Client: What is the starting design, and how does it sit on its target?

The target is shikimate kinase from Bacillus: MKSIYITGYMGVGKTTIGKALSKELHMEVVDTDQKIEEQKEKAIRYIFAEEGEMAFREYESEMLRSLPVQNVIMTTGGGIIEREENRKWMKENGTVVYLYCDPHVIAERLREDTTRPLFQKKDIDAFITKFESRRAYYEEADIHIDTTNKSVKQIMNELKQKINE

The starting binder is a 79-residue minibinder: QDFEEDFYDAADVLKDSIASSSGSKAEKLAQARVRFRDFRSMMEYEMERRGIYLSEEDEREFERLLEKFRRAVLERIAQ

Folding the sequences together gives this model.
């Protein structure tokens, strides 16, 4: 089976769906950011600090090209969708799945607490703005799944049907 | 993981990396500008991964924190 790239905005449930799909299809699931950290034996923040952003973006692209084009499920890190070469690679070498959830539904789960420290803030308007800035890139996917208010079982049934179409 | 702790750990790695690199003080100061741009990009990447989204007001506080860190590094190199 062609490898499957699971994309979607933060909070949509890529990891949960990726694991469920892994069990259903008997395919290994890999998180792209985690794989880079494993291969480089350091956290991404140290890759940036020691080698710079350009090096990290090259590692992202190299990691995508190094993974099998069959029998692997990949949950993608947030930056991968932003580079055209990464989007083109995924569409040419596998099936790209976009997991959509209404960002206002996700934002309701992130209610702002103004007493929280700076690095725990979850501003709804900033969240929505970031979502909209990436929408067009996600929409290039081969398969679109609206996950809003659906169970994992419902999402899995819909996904399996669309993969077989 | 506490983002603030990871921020300060990465900031210390950056300071040590620049300070221990080969080259004159002038060369270290020149490379610091590029490294701070990359460090800011890292912070934005990590904040997104952890679901941290700042209002315009909080973005200004974040900028002040980054500038404070930048000055501390430049002073270390200049010594």
């Amino acid at each position: 089976m062609k490898s499957i790239y699971i994309t979607g905005y933060m909070g949509v449930g890529k990891t949960t769906i990726g694991k469920a799909l892994s069990k259903e299809l008997h395919m290994e699931v890999v998180d792209t950011d985690q794989k880079i950290e494993e291969q480089k034996e350091k956290a991404i923040r140290y890759i940036f600090a020691e080698e710079g952003e350009m090096a990290f973006r090259e590692y992202e692209s190299e990691m995508l090209r190094s993974l099998p084009v069959q029998n692997v499920i990949m949950t993608t890190g947030g930056g991968i969708i932003e580079r055209e070469e990464n989007r083109k690679w995924m569409k040419e070498n596998g099936t790209v799945v976009y997991l959509y959830c209404d960002p206002h539904v996700i934002a309701e789960r992130l209610r702002e607490d103004t007493t929280r420290p700076l690095f725990q803030k979850k501003d709804i308007d900033a969240f929505i703005t970031k979502f909209e800035s990436r929408r067009a890139y996600y929409e290039e996917a081969d398969i679109h799944i609206d996950t809003t208010n659906k169970s994992v079982k419902q999402i899995m049934n819909e996904l399996k049907q669309k993969i077989n179409e | 993981q506490d983002f603030e702790e990871d921020f300060y750990d990465a900031a210390d790695v950056l300071k040590d990396s620049i300070a221990s690199s080969s080259g004159s003080k002038a060369e270290k100061l020149a490379q610091a500008r590029v490294r701070f741009r990359d460090f800011r990009s890292m912070m934005e990447y990590e904040m997104e991964r952890r679901g941290i989204y700042l209002s315009e007001e909080d973005e200004r506080e974040f900028e002040r924190l980054l500038e404070k860190f930048r000055r501390a590094v430049l002073e270390r190199i200049a010594q």

Consultant: The binder's second helix runs along the target's Arg45, Phe48 and Glu53 and reaches Asp33 and Arg134. Its first helix meets the target's Arg45 to Glu50, while the loop after the second helix lies near the target's Phe119 and Phe127. All structures and effects on binding here come from computation, not experiment.

Client: Swaps always go into the binder's best version so far, the parent sequence. Leu14 grazes the target's Ala49, Glu46 rests on its Arg45, and Leu54 on its Leu118 and Lys121. What do L14K, E46V and L54G together do to engagement?

Consultant: Probably weaken it. The variant has no reliable modelled pose, and the blame can't be assigned to one swap.

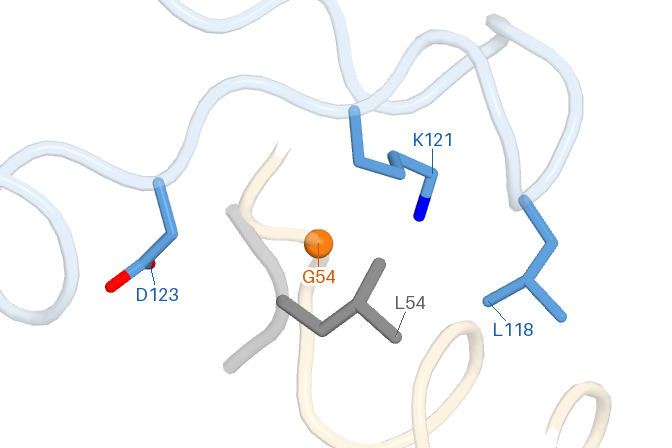
L54G overlaid on the parent's pose near target Leu118, Lys121 and Asp123, with the old side chain gray, the new residue orange and the target blue. The close-ups each come from a single predicted structure, whose polar contacts are dashed; the description keeps to bonds found in a majority of the models.

Client: With E46D alone, shortening that neighbor of the target's Arg45, what would you anticipate?

Consultant: A predicted decline, again without a dependable pose. The charge is unchanged, so glutamate's reach may matter.

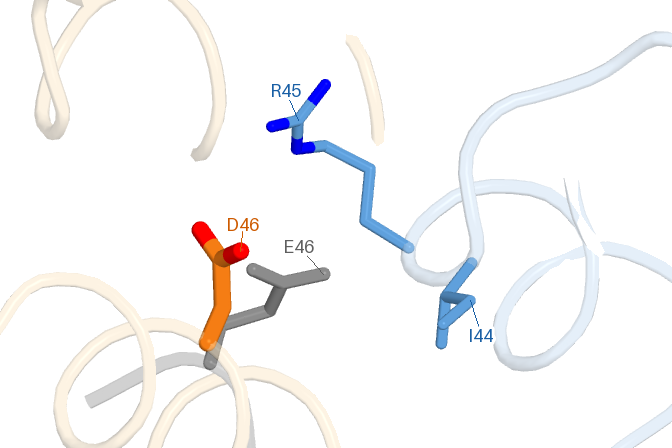
E46D beside target Ile44 and Arg45.

Client: Arg49 forms salt bridges with the target's Asp33 and Glu37. Is the effect of R49H on affinity positive, negative or null?

Consultant: Negative, in the prediction, with no convincing placement. Histidine is shorter and mostly neutral, so it probably can't serve that acidic pair.

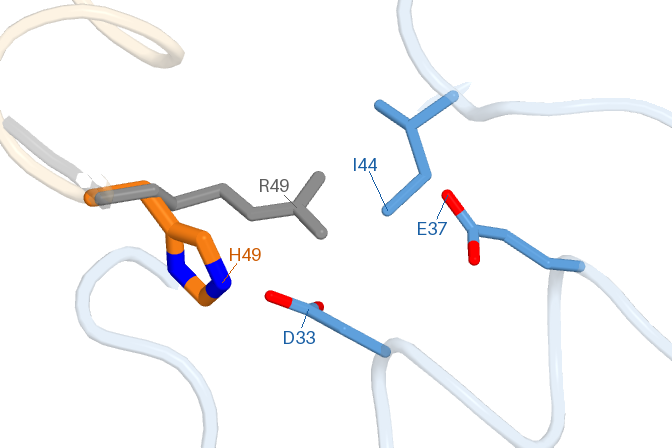
R49H near target Asp33, Glu37 and Ile44.

Client: Phe39 has no steady contact, and Ser41 hydrogen-bonds to the target's Glu53. Is F39M with S41T an upgrade or a downgrade?

Consultant: A predicted upgrade, and both carry forward. Met39 reaches the target's Ala49, and Thr41 lies against its Phe48 and Glu53. Better nonpolar coverage may explain it, though neither swap is isolated.

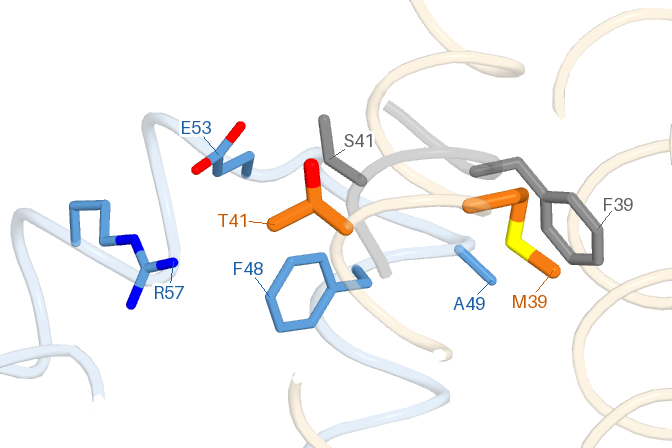
F39M and S41T with target Phe48, Ala49, Glu53 and Arg57.

Client: Tyr53 leans on the target's Leu110 and Phe127. Should I worry that Y53L might wreck binding?

Consultant: No, it is expected to enhance binding, and it stays. Leucine keeps both partners, adds the target's Ala107 and Phe119, and makes a backbone hydrogen bond to its Arg116. A compact, branched side chain seems to suit this greasy pocket.

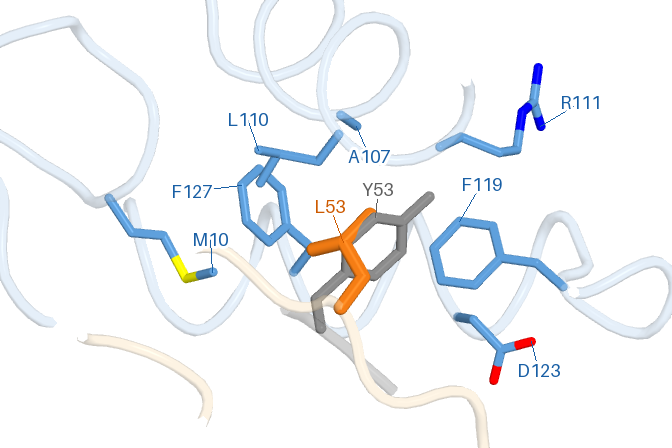
Y53L among target Ala107, Leu110, Phe119 and Phe127.

Client: Gly51 only brushes the target's Met10 and Leu110. What does G51W mean for engagement?

Consultant: Probably weaker engagement. Tryptophan presses on those two and the target's Gly11 and Arg116, but binder contacts elsewhere vanish, including Tyr45's hydrogen bond to the target's Glu60. The bulk may shift the whole helix.

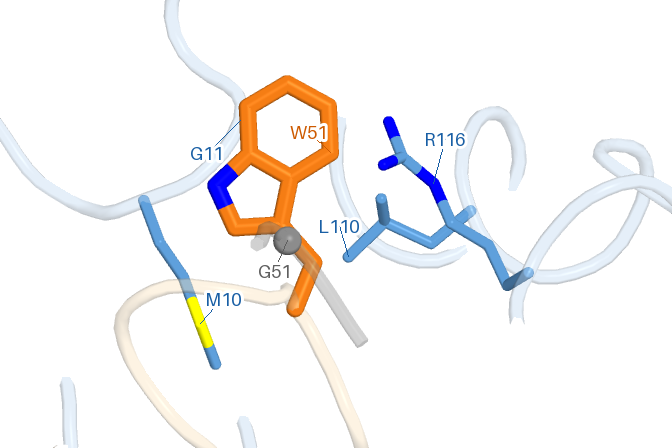
G51W with target Met10, Gly11, Leu110 and Arg116.

Client: Met42 sits against the target's Arg45 and Phe48. What would you anticipate from M42L?

Consultant: A computed improvement, so it joins the parent sequence. The partners are the same, so contacts don't explain it; leucine may simply fit with less flexibility to lose.

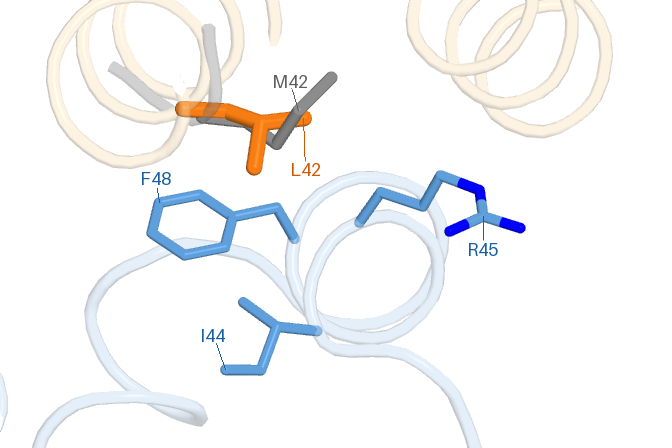
M42L against target Ile44, Arg45 and Phe48.

Client: Asp6 forms a salt bridge with the target's Arg45, and Leu53 fills that pocket. Is D6S with L53A positive, negative or null for affinity?

Consultant: Predicted to be negative. Ser6 still touches the arginine but loses the bridge, while Ala53 keeps only the target's Phe119 and Phe127. Either loss could be responsible.

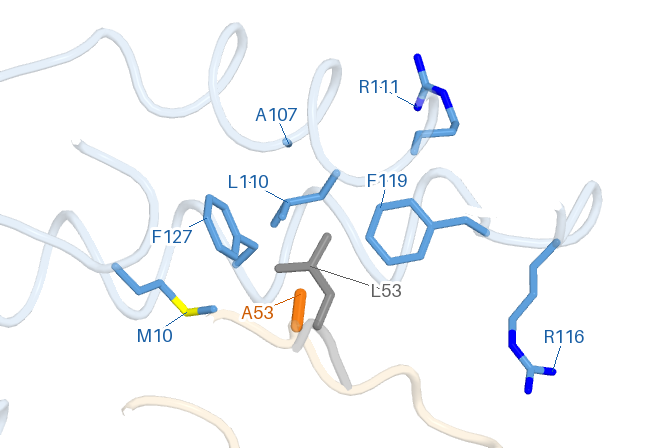
L53A near target Ala107, Leu110, Phe119 and Phe127.

Client: Tyr45 hydrogen-bonds to the target's Asp33 and Glu60 and lies on its Phe56. Is Y45Q an upgrade or a downgrade?

Consultant: A modelled downgrade. Glutamine trades all that for a hydrogen bond to the target's Arg57, and the binder's Arg49 loses its bridge to Asp33. The site appears to need both ring and hydroxyl.

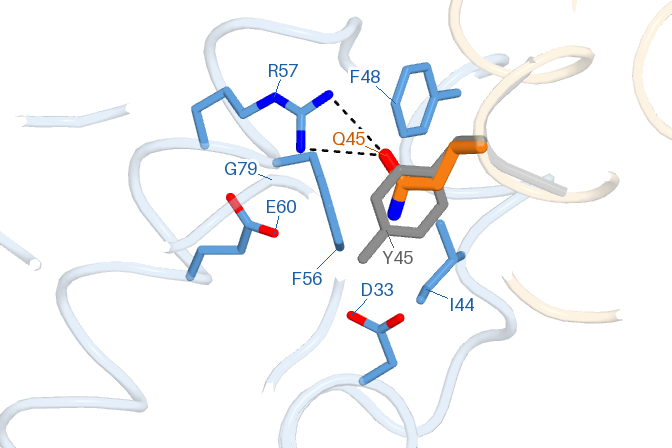
Y45Q with target Asp33, Phe56, Arg57 and Glu60.

Client: Leu14 now rests on the target's Ala49. Could L14A ruin binding?

Consultant: No, binding is predicted to improve, and the swap is kept. Alanine holds that contact, and the binder's Arg35 also settles onto Ala49, perhaps because it has more room.

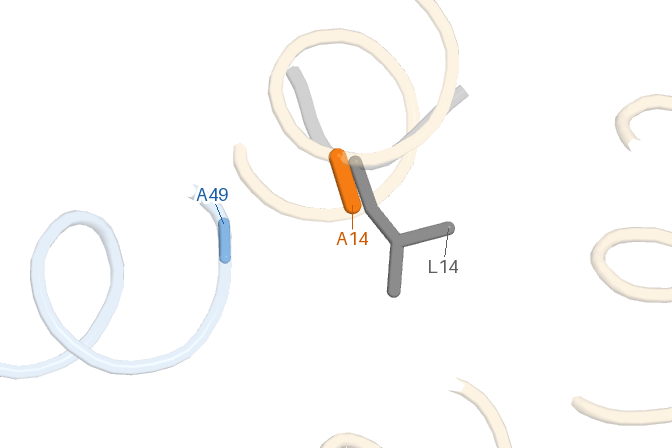
L14A facing target Ala49.

Client: Asp6 lies against the target's Arg45. What does D6E do to engagement?

Consultant: Probably nothing, so the parent sequence stands. Glutamate touches the same arginine, suggesting that either acid will do.

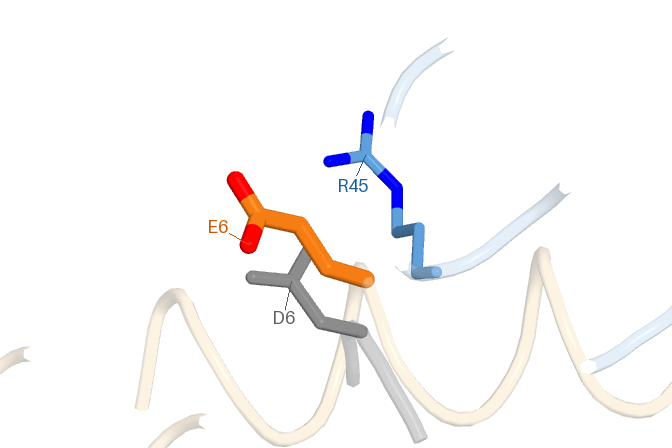
D6E beside target Arg45.

Client: Glu59 has no lasting contact with the target. What would you anticipate from E59L?

Consultant: A predicted improvement, which carries forward. Leucine makes no lasting contact either, so any benefit is probably indirect, through the binder's third helix or overall charge.

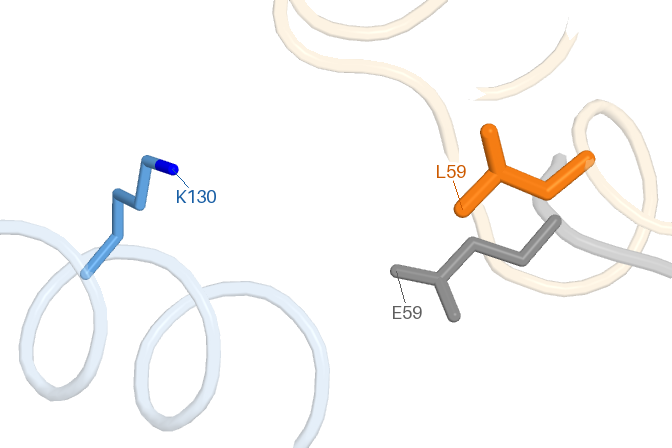
E59L with target Lys130.

Client: Asp38 touches the target's Gly52 and hydrogen-bonds to the backbone of its Glu53, close to that residue's like charge. Is D38T positive, negative or null?

Consultant: Strongly negative for predicted affinity. Threonine adds contact with the target's Phe48 but loses the backbone bond, and the binder's Thr41 loses its bond to Glu53. Aspartate probably caps the start of that target helix, which outweighs the repulsion.

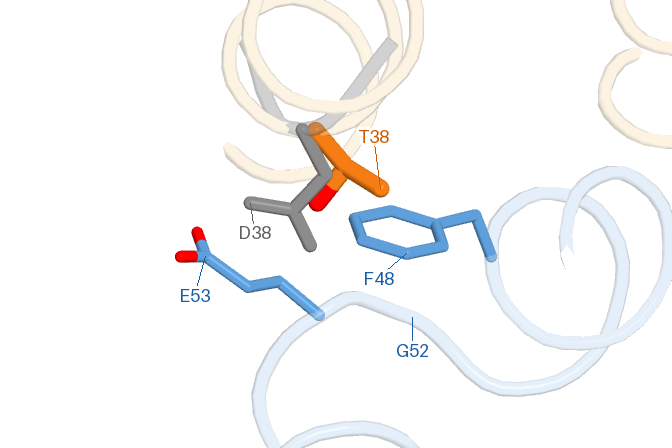
D38T near target Phe48, Gly52 and Glu53.

Client: Leu29 has no steady contact, Leu54 now skims the target's Phe119 and Asp123, and Glu56 forms a salt bridge with its Lys122. Are L29A, L54K and E56L together an upgrade or a downgrade?

Consultant: A computed upgrade, and all three stay. Ala29 and Lys54 make little or no contact. Leu56 gives up the bridge but lies on the target's Lys122 and Ala126, keeping a backbone bond to its Asp123. That packing may help, but the credit can't be separated.

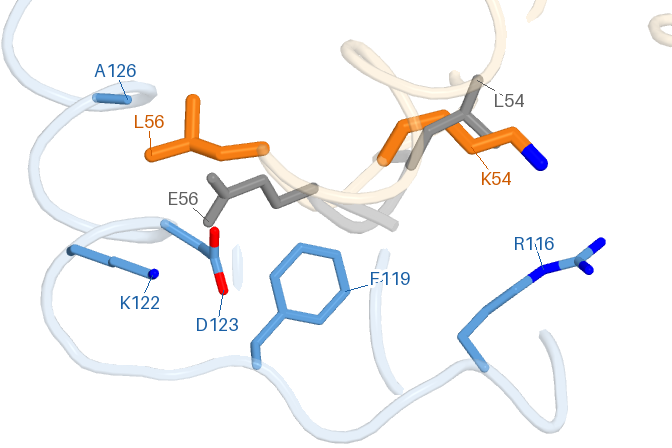
E56L and L54K near target Phe119, Lys122, Asp123 and Ala126.

Client: Leu42 nestles against the target's Ile44, Arg45 and Phe48, while Glu44 grazes its Lys130. Should I worry about L42R with E44A?

Consultant: Yes, binding is predicted to worsen sharply, with no credible pose. A positive charge in a nonpolar spot beside the target's Arg45 is the likelier culprit, though E44A may contribute.

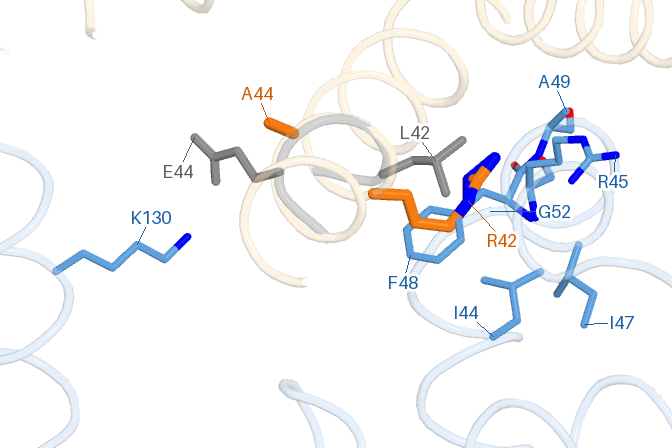
L42R and E44A overlaid on the parent's pose near target Ile44, Arg45, Phe48 and Lys130.

Client: Glu48 touches the target's Met10 and forms a salt bridge with its Arg134. How does E48N affect engagement?

Consultant: It probably becomes much weaker, and no reliable pose emerges. Shorter and uncharged, asparagine presumably can't replace that bridge.

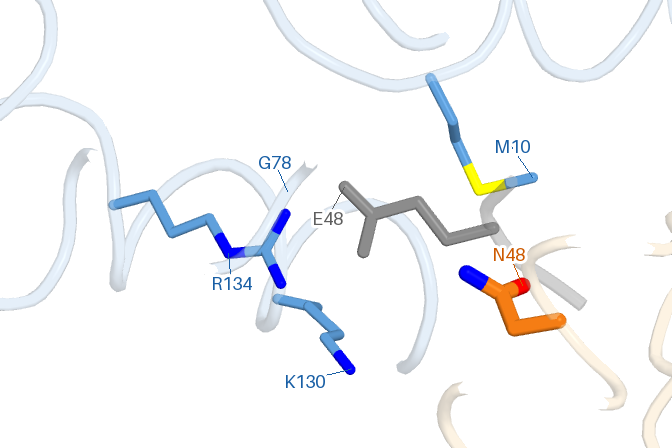
E48N overlaid on the parent's pose near target Met10, Lys130 and Arg134.

Client: Asp9 makes glancing contact with the target's Tyr46. What would you anticipate from D9I?

Consultant: Essentially no predicted change, so it isn't kept. Isoleucine settles on the tyrosine, but the binder's Asp6 loses its bridge to the target's Arg45, possibly cancelling the gain.

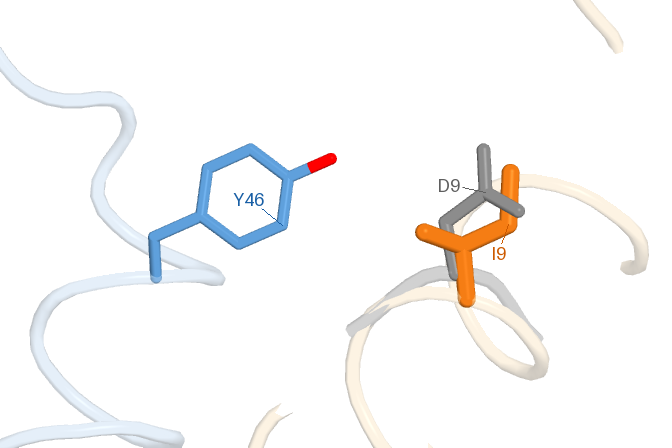
D9I beside target Tyr46.

Client: Which design comes out best?

Consultant: The one with L14A, L29A, F39M, S41T, M42L, Y53L, L54K, E56L and E59L. It has a confidently modelled interface and is predicted to bind far better than the start.

Its sequence is: QDFEEDFYDAADVAKDSIASSSGSKAEKAAQARVRFRDMRTLMEYEMERRGILKSLEDLREFERLLEKFRRAVLERIAQ

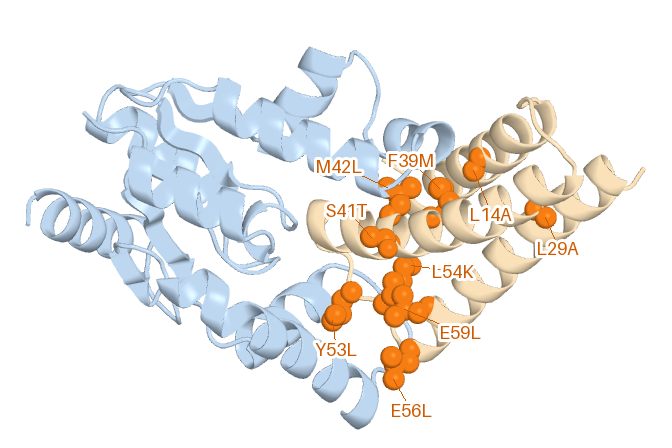
The final complex, with the target pale blue, the binder pale orange and the changed side chains as orange spheres.

Client: So what does this target want from a binder?

Consultant: The predictions favor precise polar anchors on the binder's second helix: Asp38 for the backbone of the target's Glu53, Tyr45 for its Asp33 and Phe56, Glu48 for its Arg134, and Arg49 for its Asp33 and Glu37. They also favor glutamate over aspartate at binder position 46.

Around those anchors, they favor moderate nonpolar side chains: Leu42 against the target's Phe48, Leu53 in its Leu110 and Phe127 pocket, and a small Ala14 at its Ala49. Binder residues Met39, Thr41 and Leu56 add packing, though each arrived with other swaps. Avoid shortening or neutralizing the anchors, bulk at binder position 51, and probably positive charge at 42. Extra contacts alone don't ensure better predicted binding.